Mutating an antibody Fv against a Companilactobacillus DUF4325 protein

The target is a DUF4325 domain-containing protein from Companilactobacillus, or possibly one domain of it. The antibody's site is mostly helical, with a little strand and loop.

Target sequence: MKKIVIQKVINNSLAVNTEQGKMVFTVINEALNHGEKITIDFTGLSTITTAFLNLSIGRLYQMNTQEELKERINVDLSTLSLYQQEKLQRVIDNVKVKIDDEKLNEG

Starting Fv: VH: EVQLVESGGGLVQPGGSLRLSCAASGFTFSRYHMHWVRQAPGKGLEWVSAILKLFDSPYYADSVKGRFTISRDNSKNTLYLQMNSLRAEDTAVYYCARLPEPSPDLEYKNSVWGQGTLVTVSS VL: DIQMTQSPSSLSASVGDRVTITCQASQDISKHLNWYQQKPGKAPKLLIYDATSLKTGVPSRFSGSGSGTDFTFTISSLQPEDIATYYCQQNHTAPVTFGQGTKVEIK

Structure prediction before any mutation:
């Protein structure tokens, strides 16, 4: 299981913008394309924003089903505070709403 | 009419096992973290375990890791605690609880507790 | 795990007295602290959430203050029905943790 430490990917304790989110997404996606199982580790982050999470984690759930990701990705919630987990939950919930809207527009 | 009702407590010998259940009603069960909190006779509240709403991730107090397993069945609105290798120090009233969360929504600024179920671990 | 140190462990005061209970977290928990009242034979009752916010229906003589690591719970004028054990509890980081409790009695 490959561990991806976000702080080391972005070289910063502040995970706050979309460019950082894209960097993390790229690393995760490349690992998935090589058939790896991964753990996402939030250790060392003092700030995590929804802008960052949308482009890093939210994008994974936008492109894949939860069932597909469950077998390949472990989000290590022990490395997040409960209040940071609330932000992550809102990001994931927002992806579900956006997917439902796209399905309505296709019909 | 938000309600939690525990069951499954009783007398058990050291090394034995029990399974606690908590029936939930009056709220959307899967939207909340759920907790087990225990209180030994004459003692304070001790958090035991939680199952988080995000990915159903389980958490355990160090004192129970490897011995207790928390789970839930969202289709039955039921929380479980499987307790194995029980010890005398596990003797307590066990509460099922929905505790406040650090969400901005006021719906998450409540606590709901069951009446508790007594577990006695004695020779 | 975040340790919550509550002080004092017990106190005795006269009706009408101001009662103060303190709670110290082992690390910064922002405002993510709750106060509960527990009477003998009953489940705990939430009085205050997010350090300072009074639950609807809770008498205004109860109050909370603080943020970060140092928190205070006050009963401005102790009443006979306030005989109980009071607990602080942090919900910033899983696992959530409780203080050891403060037993409040009337002289």
């Amino acid at each position: 299981m490959k561990k991806i430490v976000i702080q080391k990917v972005i070289n910063n304790s502040l995970a706050v913008n979309t460019e950082q989110g894209k960097m993390v997404f790229t690393v995760i996606n490349e690992a998935l394309n090589h058939g790896e199982k991964i753990t996402i580790d939030f250790t060392g982050l003092s700030t995590i924003t929804t802008a960052f999470l949308n482009l890093s984690i939210g994008r994974l759930y936008q492109m894949n089903t939860q069932e597909e990701l469950k077998e390949r990705i472990n989000v290590d919630l022990s490395t997040l505070s409960l209040y940071q987990q609330e932000k992550l939950q809102r990001v994931i919930d927002n992806v579900k709403v956006k997917i439902d809207d796209e399905k309505l527009n296709e019909g | 009419e938000v309600q939690l009702v525990e069951s499954g407590g009783g007398l058990v010998q050291p090394g034995g096992s029990l399974r606690l259940s908590c029936a939930a009603s009056g709220f959307t069960f899967s939207r909340y973290h759920m907790h087990w909190v225990r209180q030994a006779p004459g003692k304070g509240l001790e958090w035991v375990s939680a199952i988080l709403k995000l990915f159903d991730s389980p958490y355990y107090a160090d004192s129970v890791k490897g011995r207790f397993t928390i789970s839930r069945d969202n289709s039955k609105n039921t929380l479980y605690l499987q307790m194995n290798s029980l010890r005398a120090e596990d003797t307590a009233v066990y509460y099922c609880a929905r505790l406040p969360e650090p969400s901005p929504d006021l719906e998450y600024k409540n606590s709901v507790w069951g009446q508790g179920t007594l577990v006695t671990v004695s020779s | 795990d975040i340790q919550m140190t509550q002080s004092p462990s017990s106190l005795s005061a006269s009706v009408g007295d101001r009662v103060t209970i303190t709670c110290q977290a082992s690390q910064d928990i922002s405002k993510h602290l709750n106060w509960y009242q527990q009477k003998p034979g009953k489940a705990p009752k939430l009085l205050i959430y997010d350090a300072t916010s009074l639950k609807t229906g809770v008498p205004s003589r109860f109050s909370g203050s603080g943020s970060g690591t140092d928190f205070t719970f006050t009963i401005s004028s102790l009443q006979p029905e306030d005989i109980a054990t009071y607990y602080c509890q942090q919900n910033h980081t899983a696992p959530v943790t409780f203080g050891q409790g403060t037993k409040v009695e009337i002289k």

Numbering runs sequentially along each chain, not by an antibody scheme. All structures, and all verdicts on whether a mutation strengthens, weakens or maintains binding, are computed rather than measured.

At the start, heavy-chain L54 and F55 in CDR-H2 cover a largely hydrophobic target patch including V75, L77, L88 and I92, while heavy-chain K53 forms a salt bridge with target E86. Heavy-chain P102 in CDR-H3 rests against target L82 and Y83. Each mutant is built on and compared with the reference, the best design so far.

1. With heavy-chain P104D and light-chain H32Y, predicted affinity is higher. The proline lies against target R90, whereas the aspartate hydrogen-bonds to target Y83, whose hydroxyl suits a carboxylate. The CDR-L1 tyrosine meets Y83 as the histidine does. The new bond may outweigh contacts lost at target S78 and S81, though neither mutation is tested alone. Both enter the reference.

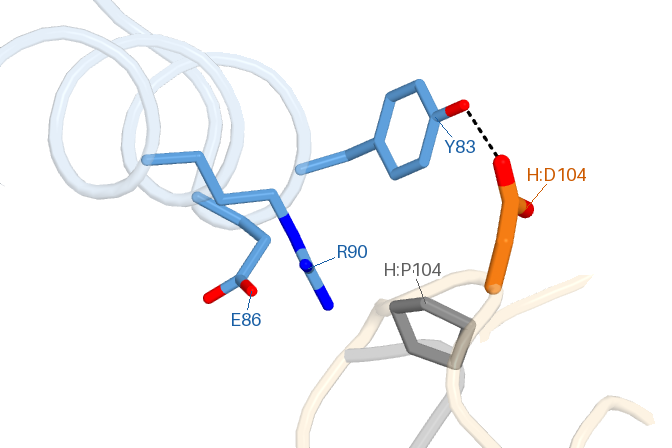
Heavy-chain P104D near target Y83, E86 and R90, with the old side chain gray, the new one orange and target residues blue. Dashes in these pictures mark polar contacts in a single prediction; a bond that most other predictions lack is treated as absent in the text.

2. Heavy-chain S57E/Y59T/N110T with light-chain T93V is expected to be a stronger binder. The longer glutamate reaches target L77 more fully, heavy-chain L52 joins it there, and the CDR-L3 valine settles against target S81. Neither threonine engages the target steadily, and light-chain Y32 and A94 loosen their contacts. Closer packing at L77 and S81 may explain the gain, and all four mutations carry forward.

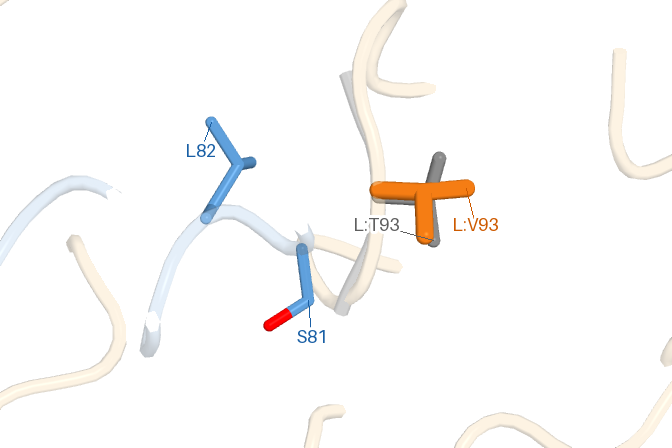
Light-chain T93V beside target S81 and L82.

3. Heavy-chain L54T/E57V plus light-chain Y32V/A94M gives much lower predicted affinity. Heavy-chain L54 spans target L77, Q85, L88 and Q89; threonine keeps L77 and hydrogen-bonds to Q89 but gives up the rest. Although the other new side chains all meet the target, heavy-chain S103 and D104 lose their hydrogen bonds to target E86 and Y83. The added contacts apparently cannot repay these losses.

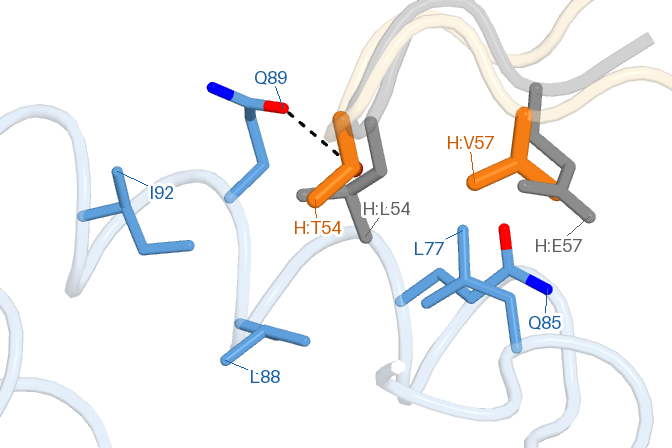
Heavy-chain L54T/E57V with target L77, Q85, L88 and Q89.

4. For heavy-chain K53R/L54A/P102M with light-chain Y32G, predicted affinity falls sharply. The mutations alter the salt-bridging lysine, shorten the leucine on the hydrophobic patch and replace the proline beside target L82 and Y83. The complex cannot be modelled reliably, so the new contacts are unknown.

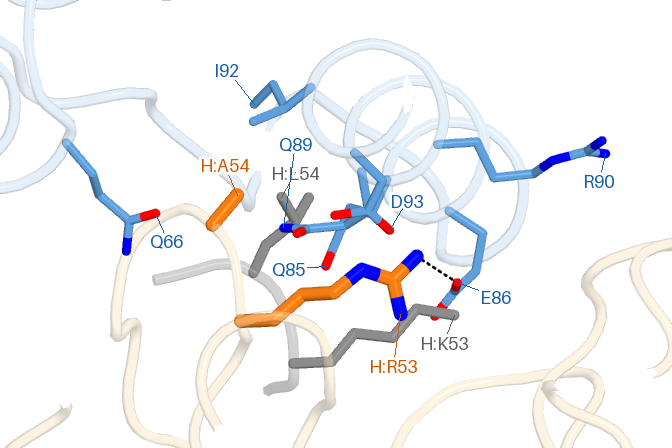
Heavy-chain K53R/L54A with target Q85, E86, Q89 and I92.

5. Heavy-chain L54F/D105N is expected to be a far weaker binder. No dependable structure emerges, but phenylalanine may fit poorly in the leucine's place by target L77 and L88, and asparagine lacks the charge that pairs heavy-chain D105 with target R90.

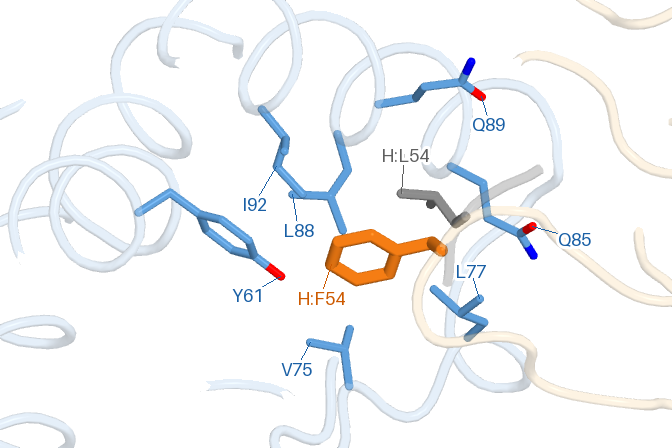
Heavy-chain L54F among target L77, L88, Q89 and I92.

6. Combining heavy-chain H33A/P102M with light-chain Y32L/H92S lowers predicted affinity greatly. In the reference, heavy-chain P102 and the backbone of light-chain H92 both hold target L82, while the other two positions only graze the target. Losing the rigid proline could loosen CDR-H3, but the mutant's placement is too uncertain to tell.

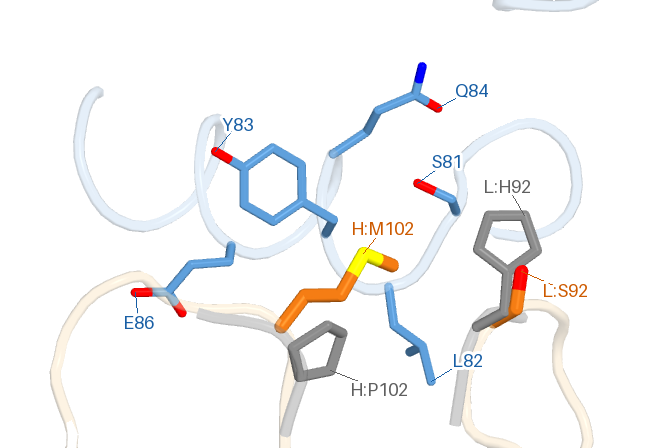
Heavy-chain P102M and light-chain H92S, overlaid on the reference pose near target L82 and Y83.

7. Heavy-chain L52M leaves predicted affinity about the same. The leucine leans on target L77, while the more flexible methionine only brushes target L77, L82 and Q85. This CDR-H2 contact appears dispensable, but with nothing gained, the reference keeps leucine.

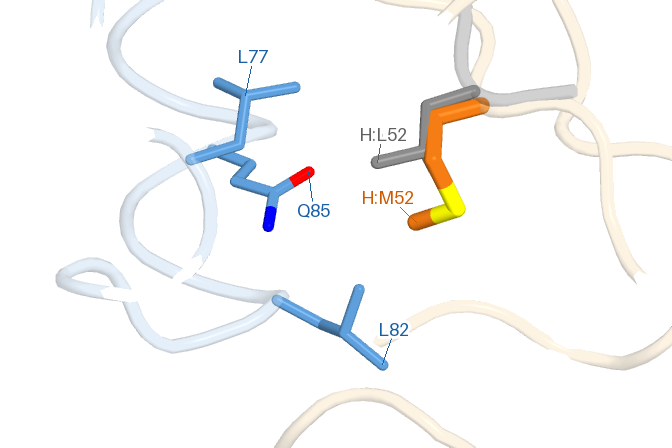
Heavy-chain L52M with target L77, L82 and Q85.

8. The mutant carrying heavy-chain L52V/F55Y/S103G and light-chain H92F is expected to bind much more weakly. Its orientation is unresolved, so the old contacts are the only guide. Tyrosine adds a hydroxyl to a ring surrounded by target Y61, V75, L77 and I92, and glycine removes a serine that hydrogen-bonds to target E86 and R90. Either could be costly.

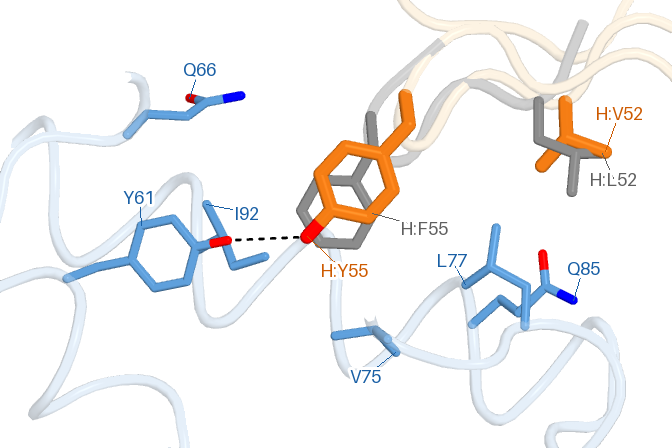
Heavy-chain L52V/F55Y with target Y61, V75, L77 and I92.

9. After heavy-chain L54A/D104Y, predicted affinity is far lower. Alanine is too short to cover the leucine's patch and just skims target L77 and Q89. Tyrosine still lies against target Y83 but without the aspartate's hydrogen bond, and heavy-chain S103 loses its bond to target E86. Both nonpolar and polar losses plausibly contribute.

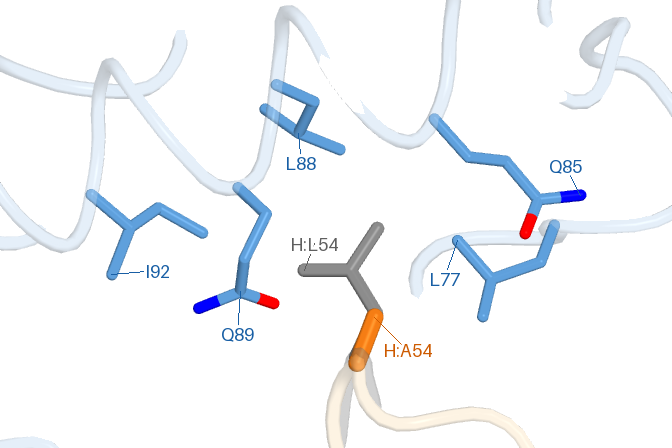
Heavy-chain L54A facing target L77, Q85, L88 and Q89.

10. Heavy-chain K53R alone is expected to be a weaker binder. Arginine stays against target Q89 but does not reproduce the lysine's salt bridge to target E86, and heavy-chain L52 slips from target L77. Since the charge is unchanged, side-chain shape seems to matter.

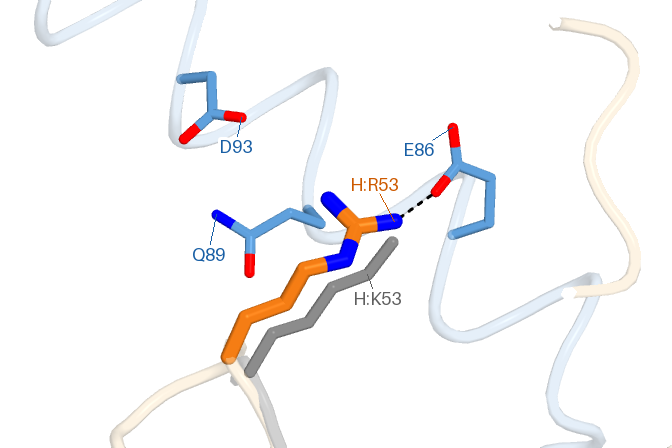
Heavy-chain K53R near target E86, Q89 and D93.

11. Heavy-chain F55V/D104T brings a large drop in predicted affinity. There is no trustworthy model of the complex, but valine probably cannot fill the ring's space among target Y61, V75, L77 and I92, and threonine may miss the aspartate's bond to target Y83.

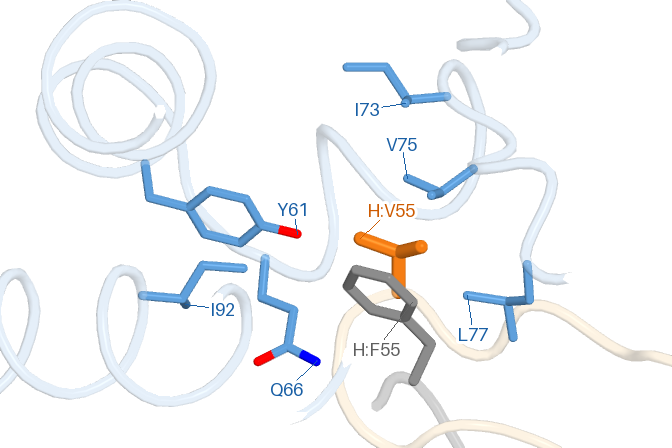
Heavy-chain F55V among target Y61, V75, L77 and I92.

12. With heavy-chain P102L/D104L, the Fv is expected to be a much weaker binder. Leucine offers neither the proline's backbone constraint beside target L82 nor the aspartate's ability to hydrogen-bond with target Y83. These are possible causes only, as the new contacts cannot be assigned.

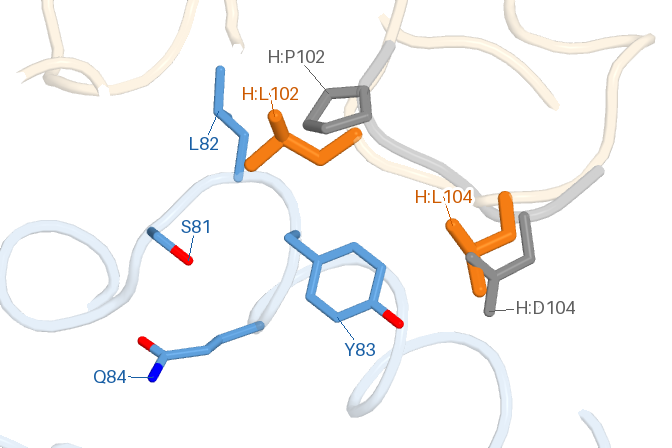
Heavy-chain P102L/D104L, overlaid on the reference pose by target L82 and Y83.

13. Heavy-chain K53N/L54V has lower predicted affinity. Asparagine forfeits the salt bridge to target E86. Valine keeps target Q89 but trades L77, Q85 and L88 for I92 and a backbone hydrogen bond to Q66. Among other shifts, heavy-chain Y108 gains a bond to target R90, while heavy-chain S103 loses its bonds to E86 and R90. The rearrangement seems to compensate only partly.

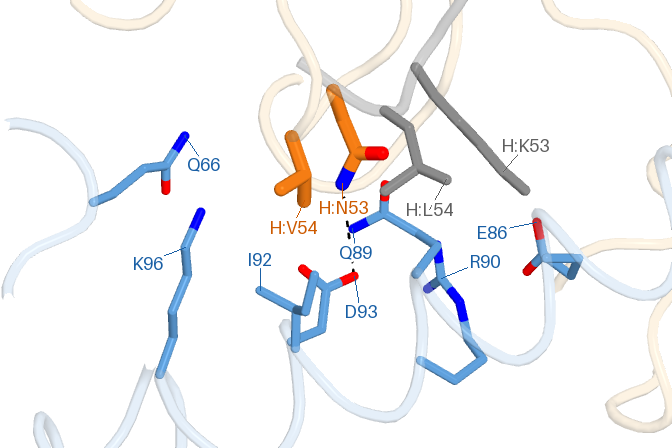
Heavy-chain K53N/L54V with target Q66, E86, Q89 and I92.

14. Pairing heavy-chain L54Q with light-chain N91L makes predicted affinity much lower. Glutamine brings a polar amide to where leucine meets target L77 and L88, a likely mismatch. Light-chain N91 has only a glancing contact with target L82, but without a reliable structure its replacement cannot be ruled out as a cause.

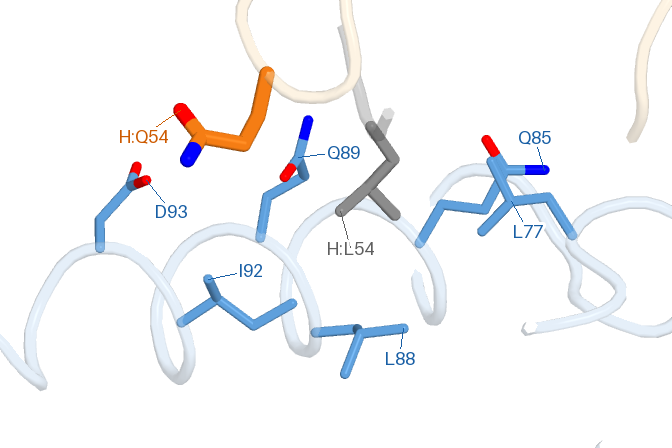
Heavy-chain L54Q with target L77, Q85, L88 and Q89.

15. Heavy-chain L54P/F55W/D104G with light-chain A94V is expected to bind far more weakly. The model settles on no clear arrangement. Proline may distort CDR-H2, tryptophan may crowd the hydrophobic patch, and glycine has no side chain to offer target Y83.

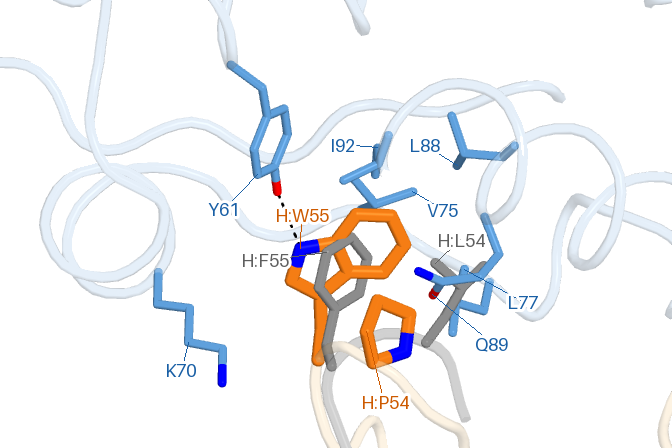
Heavy-chain L54P/F55W with target Y61, V75, L77, L88 and I92.

16. Light-chain V96L raises predicted affinity. Both side chains only brush target L82, so direct contact does not explain the gain. Light-chain Y32 closes on target Y83 again, while heavy-chain L52 and K53 ease away from target L77 and Q89, suggesting that the larger CDR-L3 residue subtly reseats the Fv. This mutant becomes the reference.

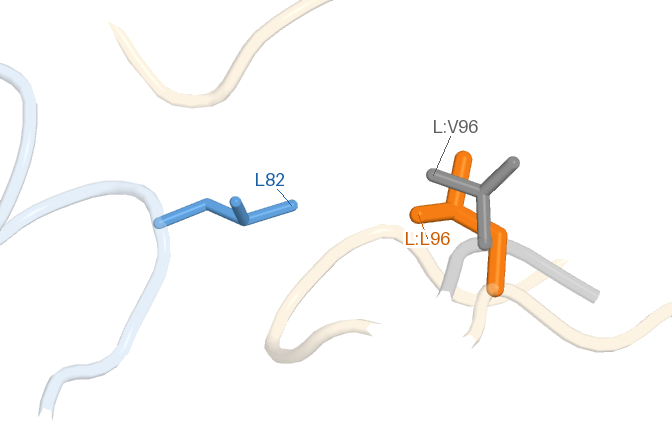
Light-chain V96L beside target L82.

17. Heavy-chain K53I/L54P plus light-chain N91G/L96F is expected to be a much weaker binder. Of the replaced residues, only heavy-chain L54 has substantial target contact, making its loss a natural suspect. The bound geometry is uncertain, however, and the other mutations may contribute.

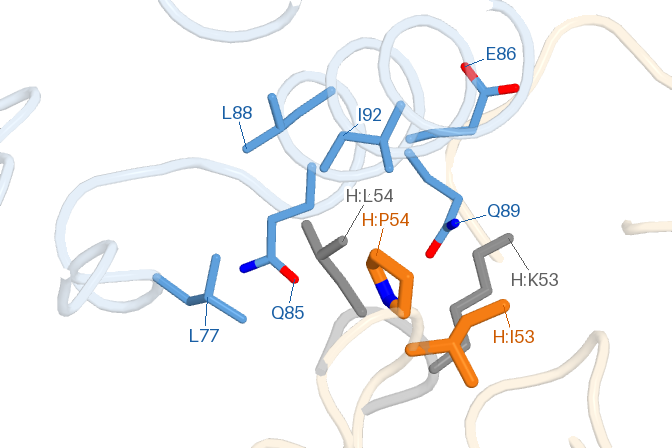
Heavy-chain K53I/L54P, overlaid on the reference pose near target L77, E86, L88 and Q89.

The best design is mutant 16, which carries heavy-chain S57E/Y59T/P104D/N110T and light-chain H32Y/T93V/V96L. Its predicted affinity is far higher than that of the starting Fv, and its interface is modelled with confidence.

Final Fv: VH: EVQLVESGGGLVQPGGSLRLSCAASGFTFSRYHMHWVRQAPGKGLEWVSAILKLFDEPTYADSVKGRFTISRDNSKNTLYLQMNSLRAEDTAVYYCARLPEPSDDLEYKTSVWGQGTLVTVSS VL: DIQMTQSPSSLSASVGDRVTITCQASQDISKYLNWYQQKPGKAPKLLIYDATSLKTGVPSRFSGSGSGTDFTFTISSLQPEDIATYYCQQNHVAPLTFGQGTKVEIK

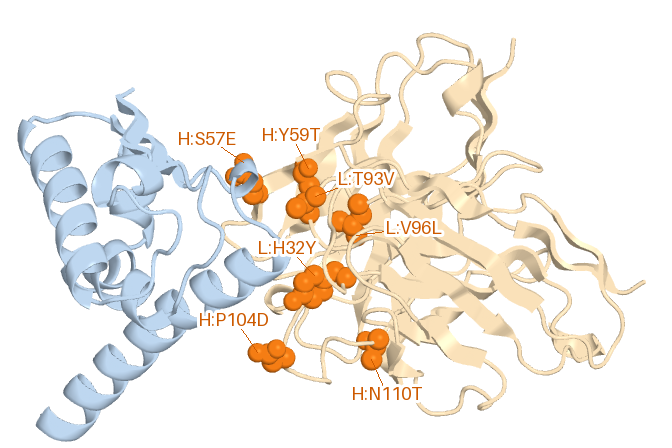
The final complex, with the target pale blue, the Fv pale orange and side chains that differ from the start as orange spheres.

For this target's hydrophobic patch, the predictions favor leucine at heavy-chain 54, against target L77, Q85, L88 and Q89, and phenylalanine at heavy-chain 55, against target V75, L77 and I92. Heavy-chain E57 adds a long side chain beside L77. Around target L82 and Y83, they favor rigid heavy-chain P102, a hydrogen-bonding aspartate at heavy-chain 104, aromatic light-chain Y32 and the backbone bond from light-chain H92. Heavy-chain S103 and light-chain V93 flank this area at target E86 and S81. Single mutations support leucine over valine at light-chain 96 and lysine over arginine at heavy-chain 53, although both finish with only slight target contact.

The predictions argue against shrinking, enlarging or adding polarity to heavy-chain L54 and F55, and against replacing heavy-chain P102 or D104. Every such mutant has lower predicted affinity, but each carries several mutations, so the cost at any one position remains an inference.